Student: The target is a DUF2969 domain-containing protein from Levilactobacillus: MSKREKSVQVTIDEQKLPDGQKASILKIGSDTIGTVTPVEDRFEAQLNDGDVYRVKSVDEGVELLLRDYHLHRG

The starting binder is a nanobody: EVQLLESGGGEVQPGGSLRLSCAASGFTFSSYIMSWYRQAPGKQREWVSTIFRLGFTLYAESVKGRFTISRDNAKNTLYLQMSSLRAEDTAVYYCARLTLRPGFVLQTGNADVWGQGTLVTVKP

Folding the sequences together gives this model.
């Protein structure tokens, strides 16, 4: 049982955008599952090929992406 | 002064239950992601569970179904309800405050505030 828990790591990476702003990249294991991108005075959180959520912070975006990811993947 | 203070540890028989508490002070508790970590003798500290600001929860596979993390923002308190306890759950349990930033890895995480820990011993 304990051997399997290492296969699911939640990490946050950064990607510099062309305009100099920085997006947060949500990864589970080695897979990128979504992003949180600054847009005007807020952020947009999006799972890969999913809907866009407007949020107030990176932390809120990450939480929504994780919730949606776990509901889909079960 | 920012502080996290765990309580509720103790000795318990296999199959037993314990509820850990973590009293937070010196910061706006409801604004932070909170976690439990644990460290058994001779082992590295390992992630147990996280509760996010809006209530989403995550658990390490080894405790899923047996432990429940919760928070009471009105009381500035984080909880860990542990049931069906096993010998491998014996560890010092730490309350931690998290801030997500690039390079962050939840399972090995660099919490920005740690509590002093509370010892849980599951007897044979």
């Amino acid at each position: 049982m304990s051997k399997r828990e290492k296969s699911v790591q939640v990490t946050i990476d950064e990607q510099k955008l062309p305009d100099g702003q920085k997006a947060s990249i949500l990864k589970i294991g080695s897979d990128t599952i979504g992003t949180v991108t600054p847009v005007e005075d807020r952020f947009e959180a999006q799972l890969n090929d999913g809907d866009v959520y407007r949020v107030k912070s990176v932390d809120e975006g990450v939480e929504l992406l994780l919730r949606d990811y776990h509901l889909h993947r079960g | 002064e920012v502080q996290l203070l765990e309580s509720g540890g103790g000795e318990v028989q296999p199959g037993g239950s314990l509820r850990l508490s973590c009293a937070a002070s010196g910061f706006t508790f409801s604004s932070y992601i909170m976690s439990w970590y644990r460290q058994a003798p001779g082992k590295q500290r390992e992630w147990v569970s996280t509760i996010f600001r809006l209530g989403f929860t995550l658990y390490a596979e080894s405790v899923k179904g047996r432990f429940t993390i919760s928070r009471d923002n009105a009381k500035n308190t984080l909880y860990l309800q542990m049931s069906s306890l096993r010998a491998e759950d014996t560890a010092v349990y730490y309350c931690a405050r998290l801030t997500l930033r690039p390079g962050f890895v939840l399972q090995t995480g660099n919490a920005d505030v740690w509590g002093q820990g509370t010892l849980v011993t599951v007897k044979p």

How does it sit on the target?

Tutor: It grips two neighbouring surfaces. With residues numbered sequentially along each chain, the binder's CDR2 meets a target helix: its backbone from Arg53 to Phe56 hydrogen-bonds to target Glu63, while binder Phe52 rests against Glu63 and Leu66. CDR3 runs along a target strand, with binder Gly103 and Phe104 pairing backbone to backbone with target Ile12, and binder Leu106 with target Val10. All structures and binding effects here come from computation, with nothing measured.

Student: What does p.Arg53Ala/p.Phe56Leu do to the binder?

Tutor: Predicted binding is much stronger, making this the best design so far. Both positions keep their backbone bonds to target Glu63. The smaller Leu56 still touches target Glu63 and Leu66 but gives up Arg67 and His70, and binder Leu100 gains a backbone bond to target Asp59. Less bulk may let CDR2 settle better, though neither mutation can be credited alone.

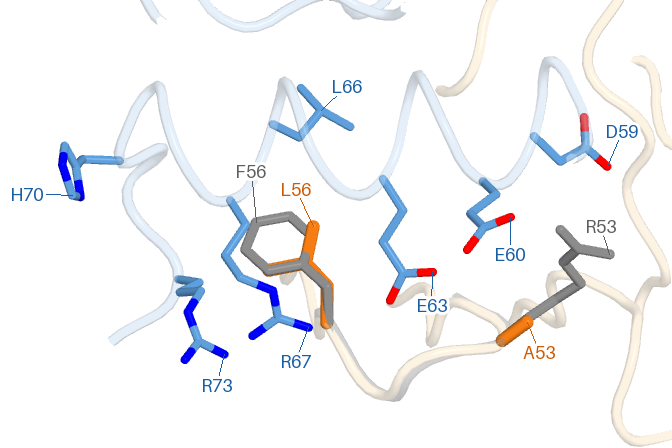
Binder p.Arg53Ala/p.Phe56Leu near target Glu63, Leu66, Arg67 and His70, with old side chains gray, new ones orange and target residues blue. The close-ups each come from a single predicted structure, whose polar contacts are dashed; the text counts only contacts that most of the models share.

Student: Building on that, what about p.Ile33Met/p.Thr99Asn?

Tutor: This mutant comes out far behind in the prediction. Ile33 in CDR1 lies against target Asp59, and Thr99 in CDR3 grazes it. Neither replacement holds a lasting contact, and binder Leu100 loses its bond to Asp59, suggesting a looser fit at this end of the helix.

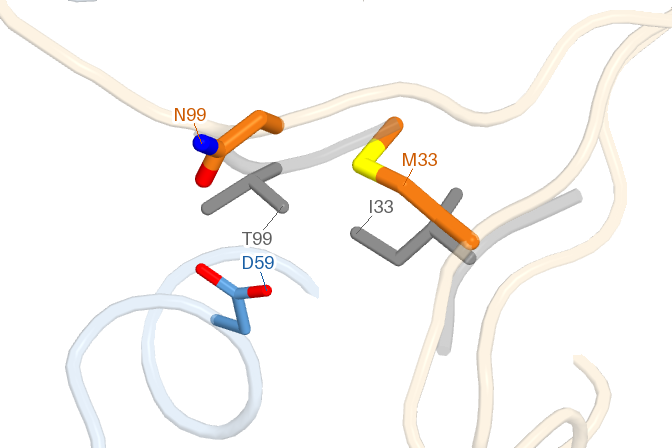
Binder p.Ile33Met/p.Thr99Asn beside target Asp59.

Student: And p.Phe52Tyr/p.Leu54Ile, both in CDR2?

Tutor: Predicted binding is much weaker. Phe52 normally covers target Glu63 and Leu66, and Leu54 meets Glu60 and Glu63. An added hydroxyl or a branch near the backbone might crowd the helix, but the mutant cannot be placed reliably, so that is conjecture.

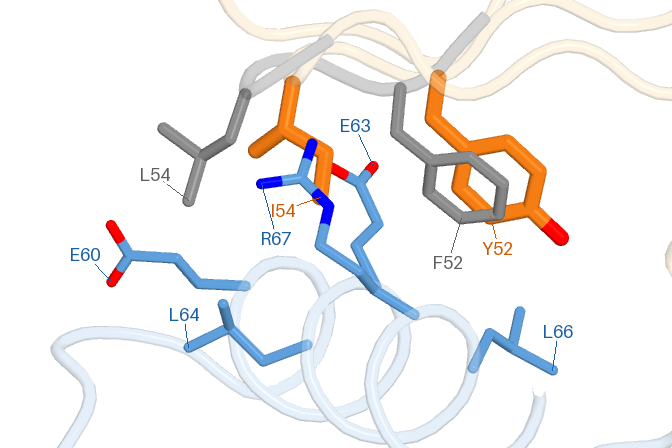
Binder p.Phe52Tyr/p.Leu54Ile with target Glu60, Glu63 and Leu66.

Student: How does p.Leu56Ile/p.Arg101Leu/p.Phe104Ile fare?

Tutor: It falls far behind in the prediction. Beforehand, binder Leu56 sits against the helix, Phe104 lies on target Ile12, and Arg101 just brushes that residue. Both gripping surfaces change at once, and the resulting arrangement is too uncertain to show which mutation matters.

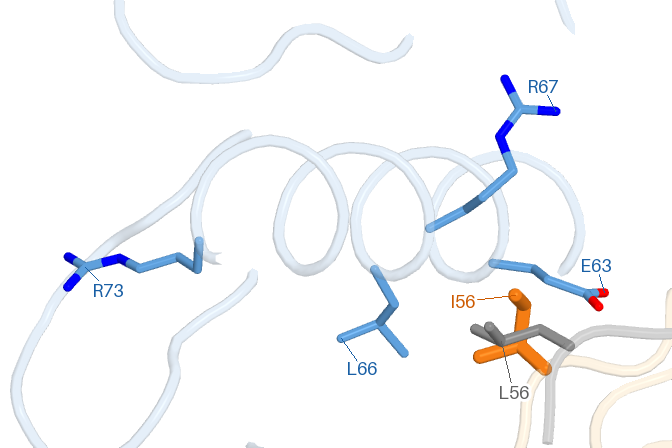
Binder p.Leu56Ile with target Glu63, Leu66 and Arg67.

Student: What happens with p.Phe52Asn/p.Gly103His?

Tutor: Binding is predicted to be much weaker, with no dependable placement on the target. Asparagine removes the ring that covers target Leu66, and histidine adds bulk where glycine pairs with target Ile12. Losing either the nonpolar cover or glycine's backbone freedom could be costly.

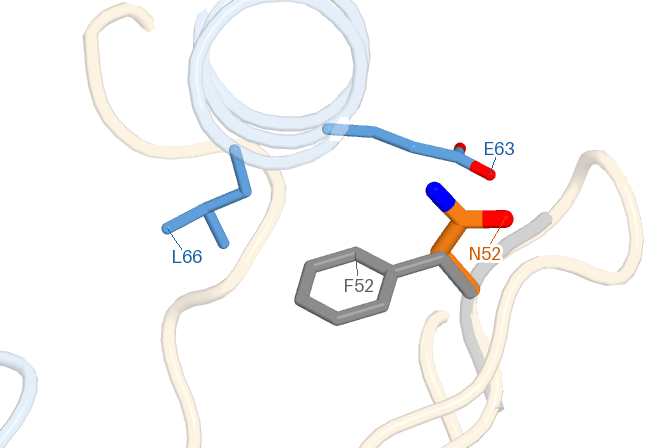
Binder p.Phe52Asn, laid onto the earlier design's pose, near target Glu63 and Leu66.

Student: What of p.Arg101Ile/p.Gln107Ile in CDR3?

Tutor: The prediction puts it far behind. Gln107 hydrogen-bonds to the backbone of target Val8 and Val10, whereas isoleucine, lacking an amide, only leans on Val8. Ile101 makes no lasting contact, and binder Phe104 loses its hold on target Ile12, so the disturbance seems to spread along the paired strands.

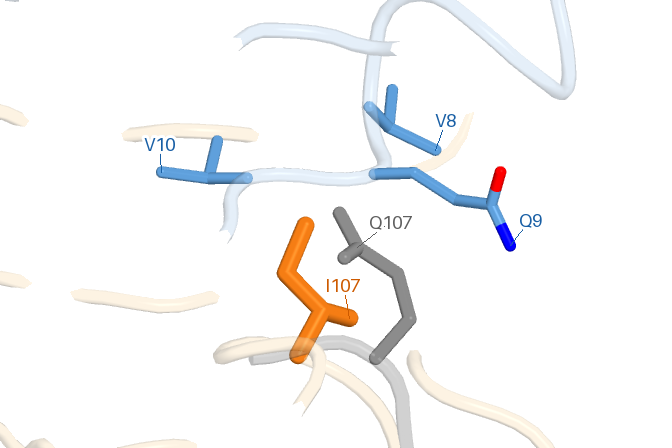
Binder p.Gln107Ile beside target Val8, Gln9 and Val10.

Student: Suppose CDR2 gains charges, with p.Ala53Glu/p.Leu54Arg?

Tutor: Predicted binding is essentially unchanged, and the mutations are not kept. Arg54 forms a salt bridge with target Glu60 and a backbone bond to Arg67, while both positions stay bonded to Glu63. The cost of drawing charged groups out of water may cancel the benefit.

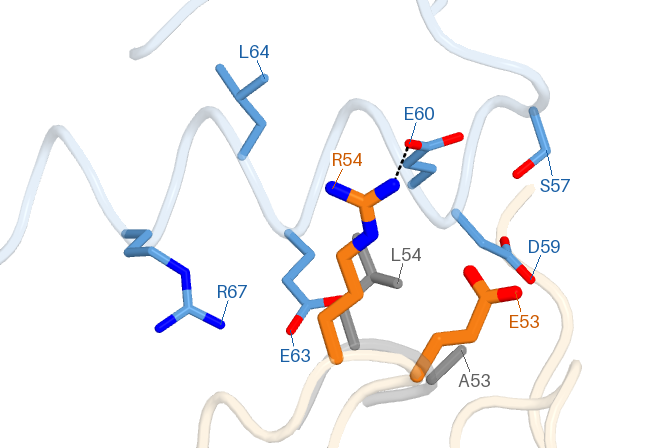
Binder p.Ala53Glu/p.Leu54Arg near target Glu60, Glu63 and Arg67.

Student: And p.Phe52Leu/p.Phe104Pro?

Tutor: That gives much weaker predicted binding, and no trustworthy structure of the complex. Proline lacks a backbone amide hydrogen, so it probably suits the pairing with target Ile12 poorly. Leu52 also removes the aromatic ring from the helix contact, and the two effects cannot be separated.

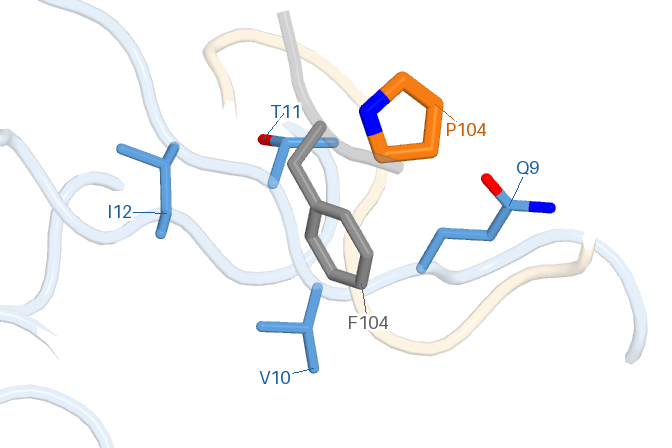
Binder p.Phe104Pro beside target Val10, Thr11 and Ile12.

Student: What about p.Leu58Phe/p.Tyr59Arg, at the end of CDR2?

Tutor: It comes out far behind in the prediction. Phe58 rests on target Leu66, which leucine only skims, while position 59 has no stable target contact either way. Binder Leu100 loses its bond to target Asp59, but the contacts do not readily explain so large a drop.

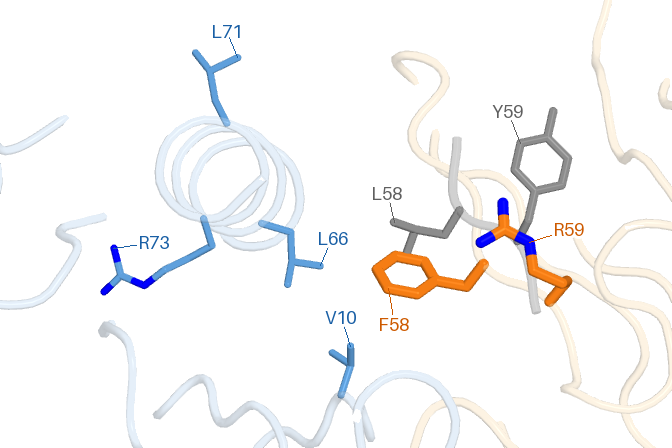
Binder p.Leu58Phe/p.Tyr59Arg with target Val10, Leu66 and Leu71.

Student: How does p.Thr57Ala/p.Gln107Leu compare?

Tutor: Predicted binding is weaker. Position 57 holds no target contact before or after. Leu107 touches target Ser7, Val8 and Gln9 but loses glutamine's hydrogen bonds, and the bond from binder Leu100 to target Asp59 goes too. Nonpolar contact seems a poor substitute for a polar partner to the target's backbone.

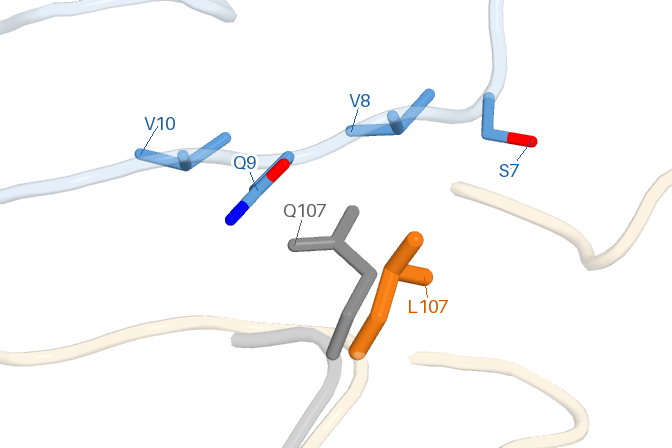
Binder p.Gln107Leu with target Ser7, Val8, Gln9 and Val10.

Student: What does p.Ile33Ala/p.Val105Asn/p.Asp112Ala do?

Tutor: It comes out ahead in the prediction and becomes the best design so far. Ala33 lets go of target Asp59, Asn105 touches Thr11 as valine does, and position 112 stays out of contact. The gains lie elsewhere: binder Arg101 forms a salt bridge with target Asp59, Pro102 reaches target Ile12, and framework Trp47 meets target Val8. CDR3 may be resettling in a way that outweighs two lost hydrogen bonds, from binder Leu100 to Asp59 and from binder Gln107 to Val10.

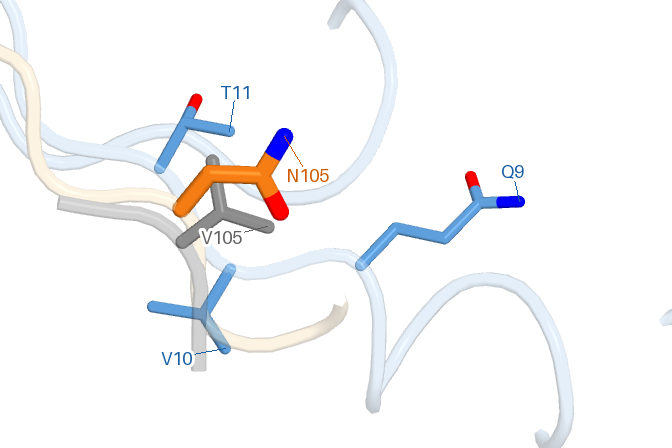
Binder p.Val105Asn beside target Gln9, Val10 and Thr11.

Student: From that design, what about p.Phe52Val/p.Phe104Met/p.Leu106Phe?

Tutor: Predicted binding is much weaker. Met104 and Phe106 preserve the strand pairing, but the short Val52 no longer reaches target Leu66. CDR2 also loses backbone bonds from Gly55 and Leu56 to target Glu63, and from Leu54 to target Arg67. This points toward position 52, without isolating it.

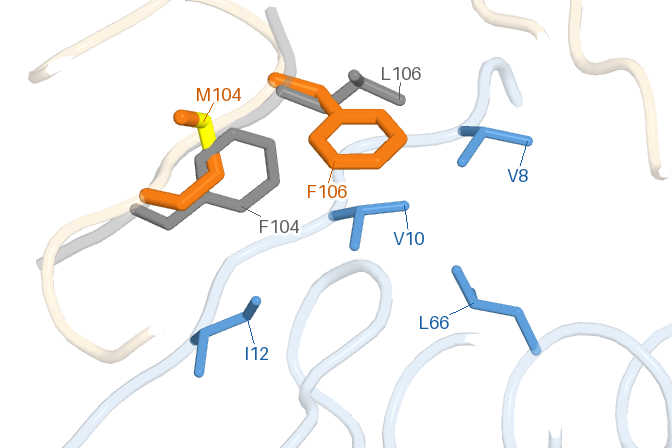
Binder p.Phe104Met/p.Leu106Phe with target Val8, Val10, Ile12 and Leu66.

Student: And p.Gly55Asp/p.Ala111Gly?

Tutor: Predicted binding is stronger, so this is now the best design so far. Asp55 keeps the backbone bond to target Glu63, and position 111 in CDR3 has no stable contact in either form. The contacts leave the gain unexplained, though a change in loop shape is possible.

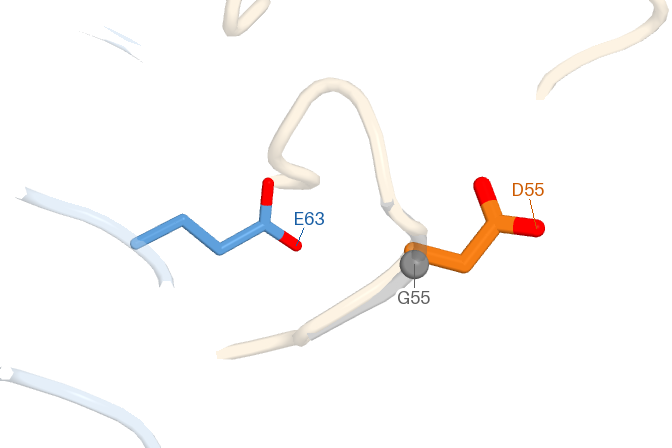
Binder p.Gly55Asp beside target Glu63.

Student: What follows from p.Asp55Gly/p.Phe104Tyr?

Tutor: The mutant lands far behind in the prediction. Gly55 still bonds to target Glu63, Tyr104 retains phenylalanine's contacts with target Ile12, and binder Leu100 now touches Ile12 too. Undoing Asp55 may contribute, as may a hydroxyl near a nonpolar surface, but no lost contact accounts for it.

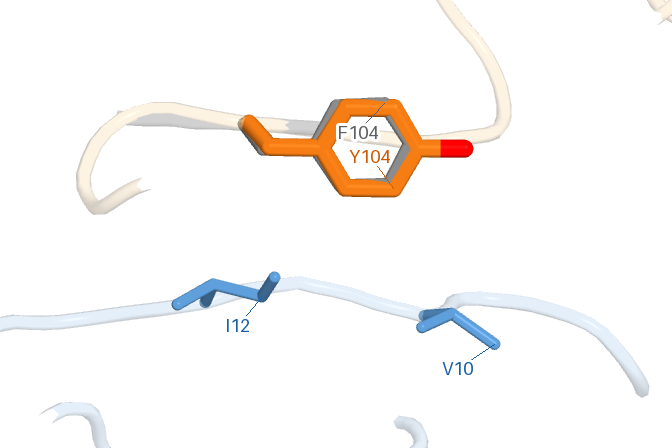
Binder p.Phe104Tyr near target Val10 and Ile12.

Student: How about p.Arg101Asn/p.Leu106Val?

Tutor: Expected binding is much weaker. Arg101 lies against target Val58 and pairs its charge with Asp59, while the short, neutral asparagine merely grazes Ile12. Val106 keeps its hold on target Val10 and adds Val8, so losing arginine is the likelier cause.

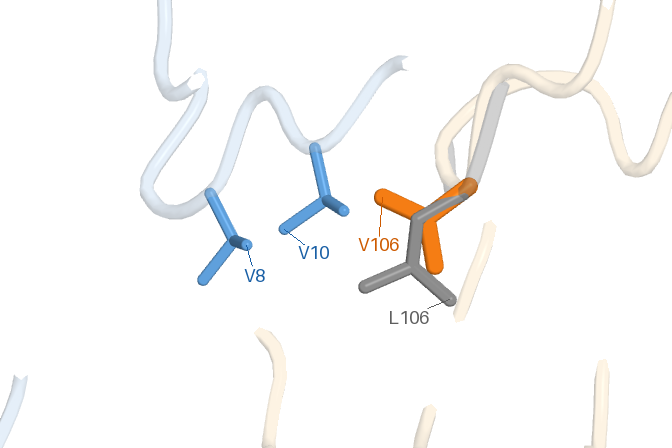
Binder p.Leu106Val beside target Val8 and Val10.

Student: Where does p.Phe52Tyr/p.Gly103Met stand?

Tutor: Far behind in the prediction. Tyr52 still covers target Glu63 and Leu66, and Met103 still pairs with target Ile12, so the contacts offer no clear reason. Burying a hydroxyl or straining the loop at the former glycine could carry a hidden cost.

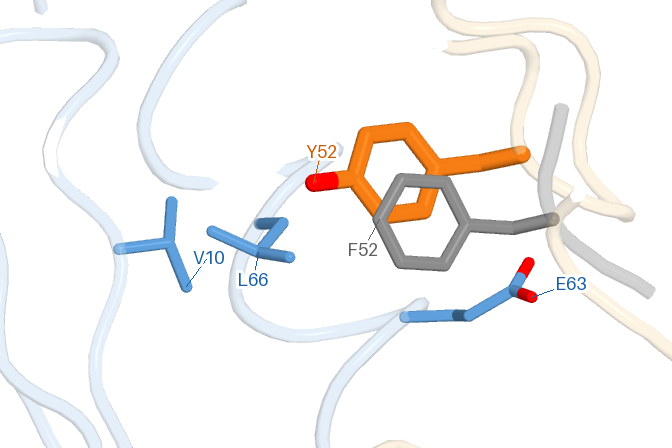
Binder p.Phe52Tyr with target Val10, Glu63 and Leu66.

Student: And p.Asp55Arg/p.Leu106Asp?

Tutor: Predicted binding is weaker. Arg55 keeps the backbone bond to target Glu63, and Asp106 stays paired with target Val10, even adding a hydrogen bond. However, binder Trp47 leaves target Val8. A charge beside these valines may be unfavorable, as may the charge reversal at position 55.

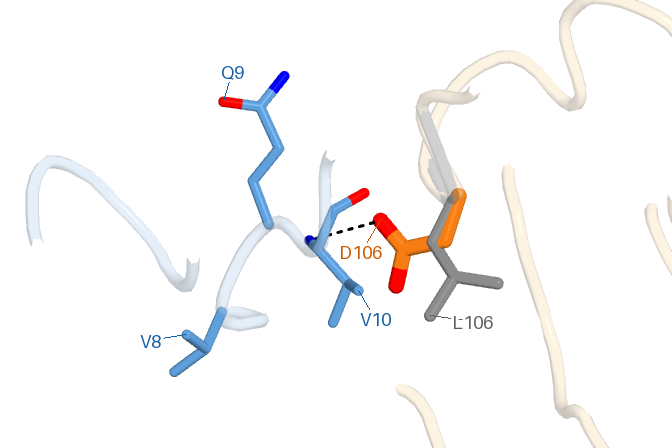
Binder p.Leu106Asp with target Val8, Gln9 and Val10.

Student: Which design ranks highest overall?

Tutor: The one carrying p.Ile33Ala/p.Arg53Ala/p.Gly55Asp/p.Phe56Leu/p.Val105Asn/p.Ala111Gly/p.Asp112Ala. Its predicted binding is much stronger than the starting design's, and its interface is modelled with confidence. Its sequence is: EVQLLESGGGEVQPGGSLRLSCAASGFTFSSYAMSWYRQAPGKQREWVSTIFALDLTLYAESVKGRFTISRDNAKNTLYLQMSSLRAEDTAVYYCARLTLRPGFNLQTGNGAVWGQGTLVTVKP

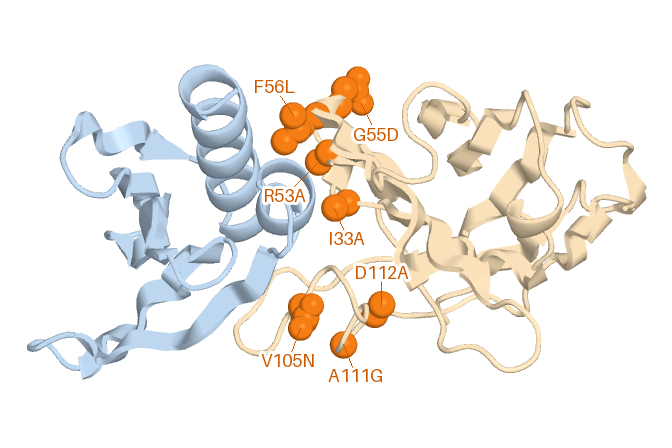
The whole final complex, with the target pale blue, the binder pale orange and side chains that differ from the start as orange spheres.

Student: So what does this target want from a binder?

Tutor: The predictions favor backbone hydrogen bonds at two sites, supported by nonpolar side chains. Because the mutations come in groups, preferences at single positions are inferences.

At the helix, binder residues 53 to 56 offer their backbone to target Glu63, with Phe52 and Leu56 covering target Leu66. Every mutant replacing Phe52 falls far behind, whereas positions 53 and 54 tolerate a pair of charged residues. Near the start of that helix, the favored design sets binder Leu100 against target Asp59 and Val62, and the long, positive Arg101 against Asp59.

At the strand, the predictions favor Gly103, Phe104 and Leu106 pairing with target Ile12 and Val10, and a polar Gln107 bonding to the backbone of target Val8. Small residues at binder positions 33, 53, 111 and 112 accompany the gains, as do Asp55 and Asn105. The changes to avoid are bulk at 103, replacement of either phenylalanine at 52 or 104, even by tyrosine, and a purely nonpolar side chain at 107.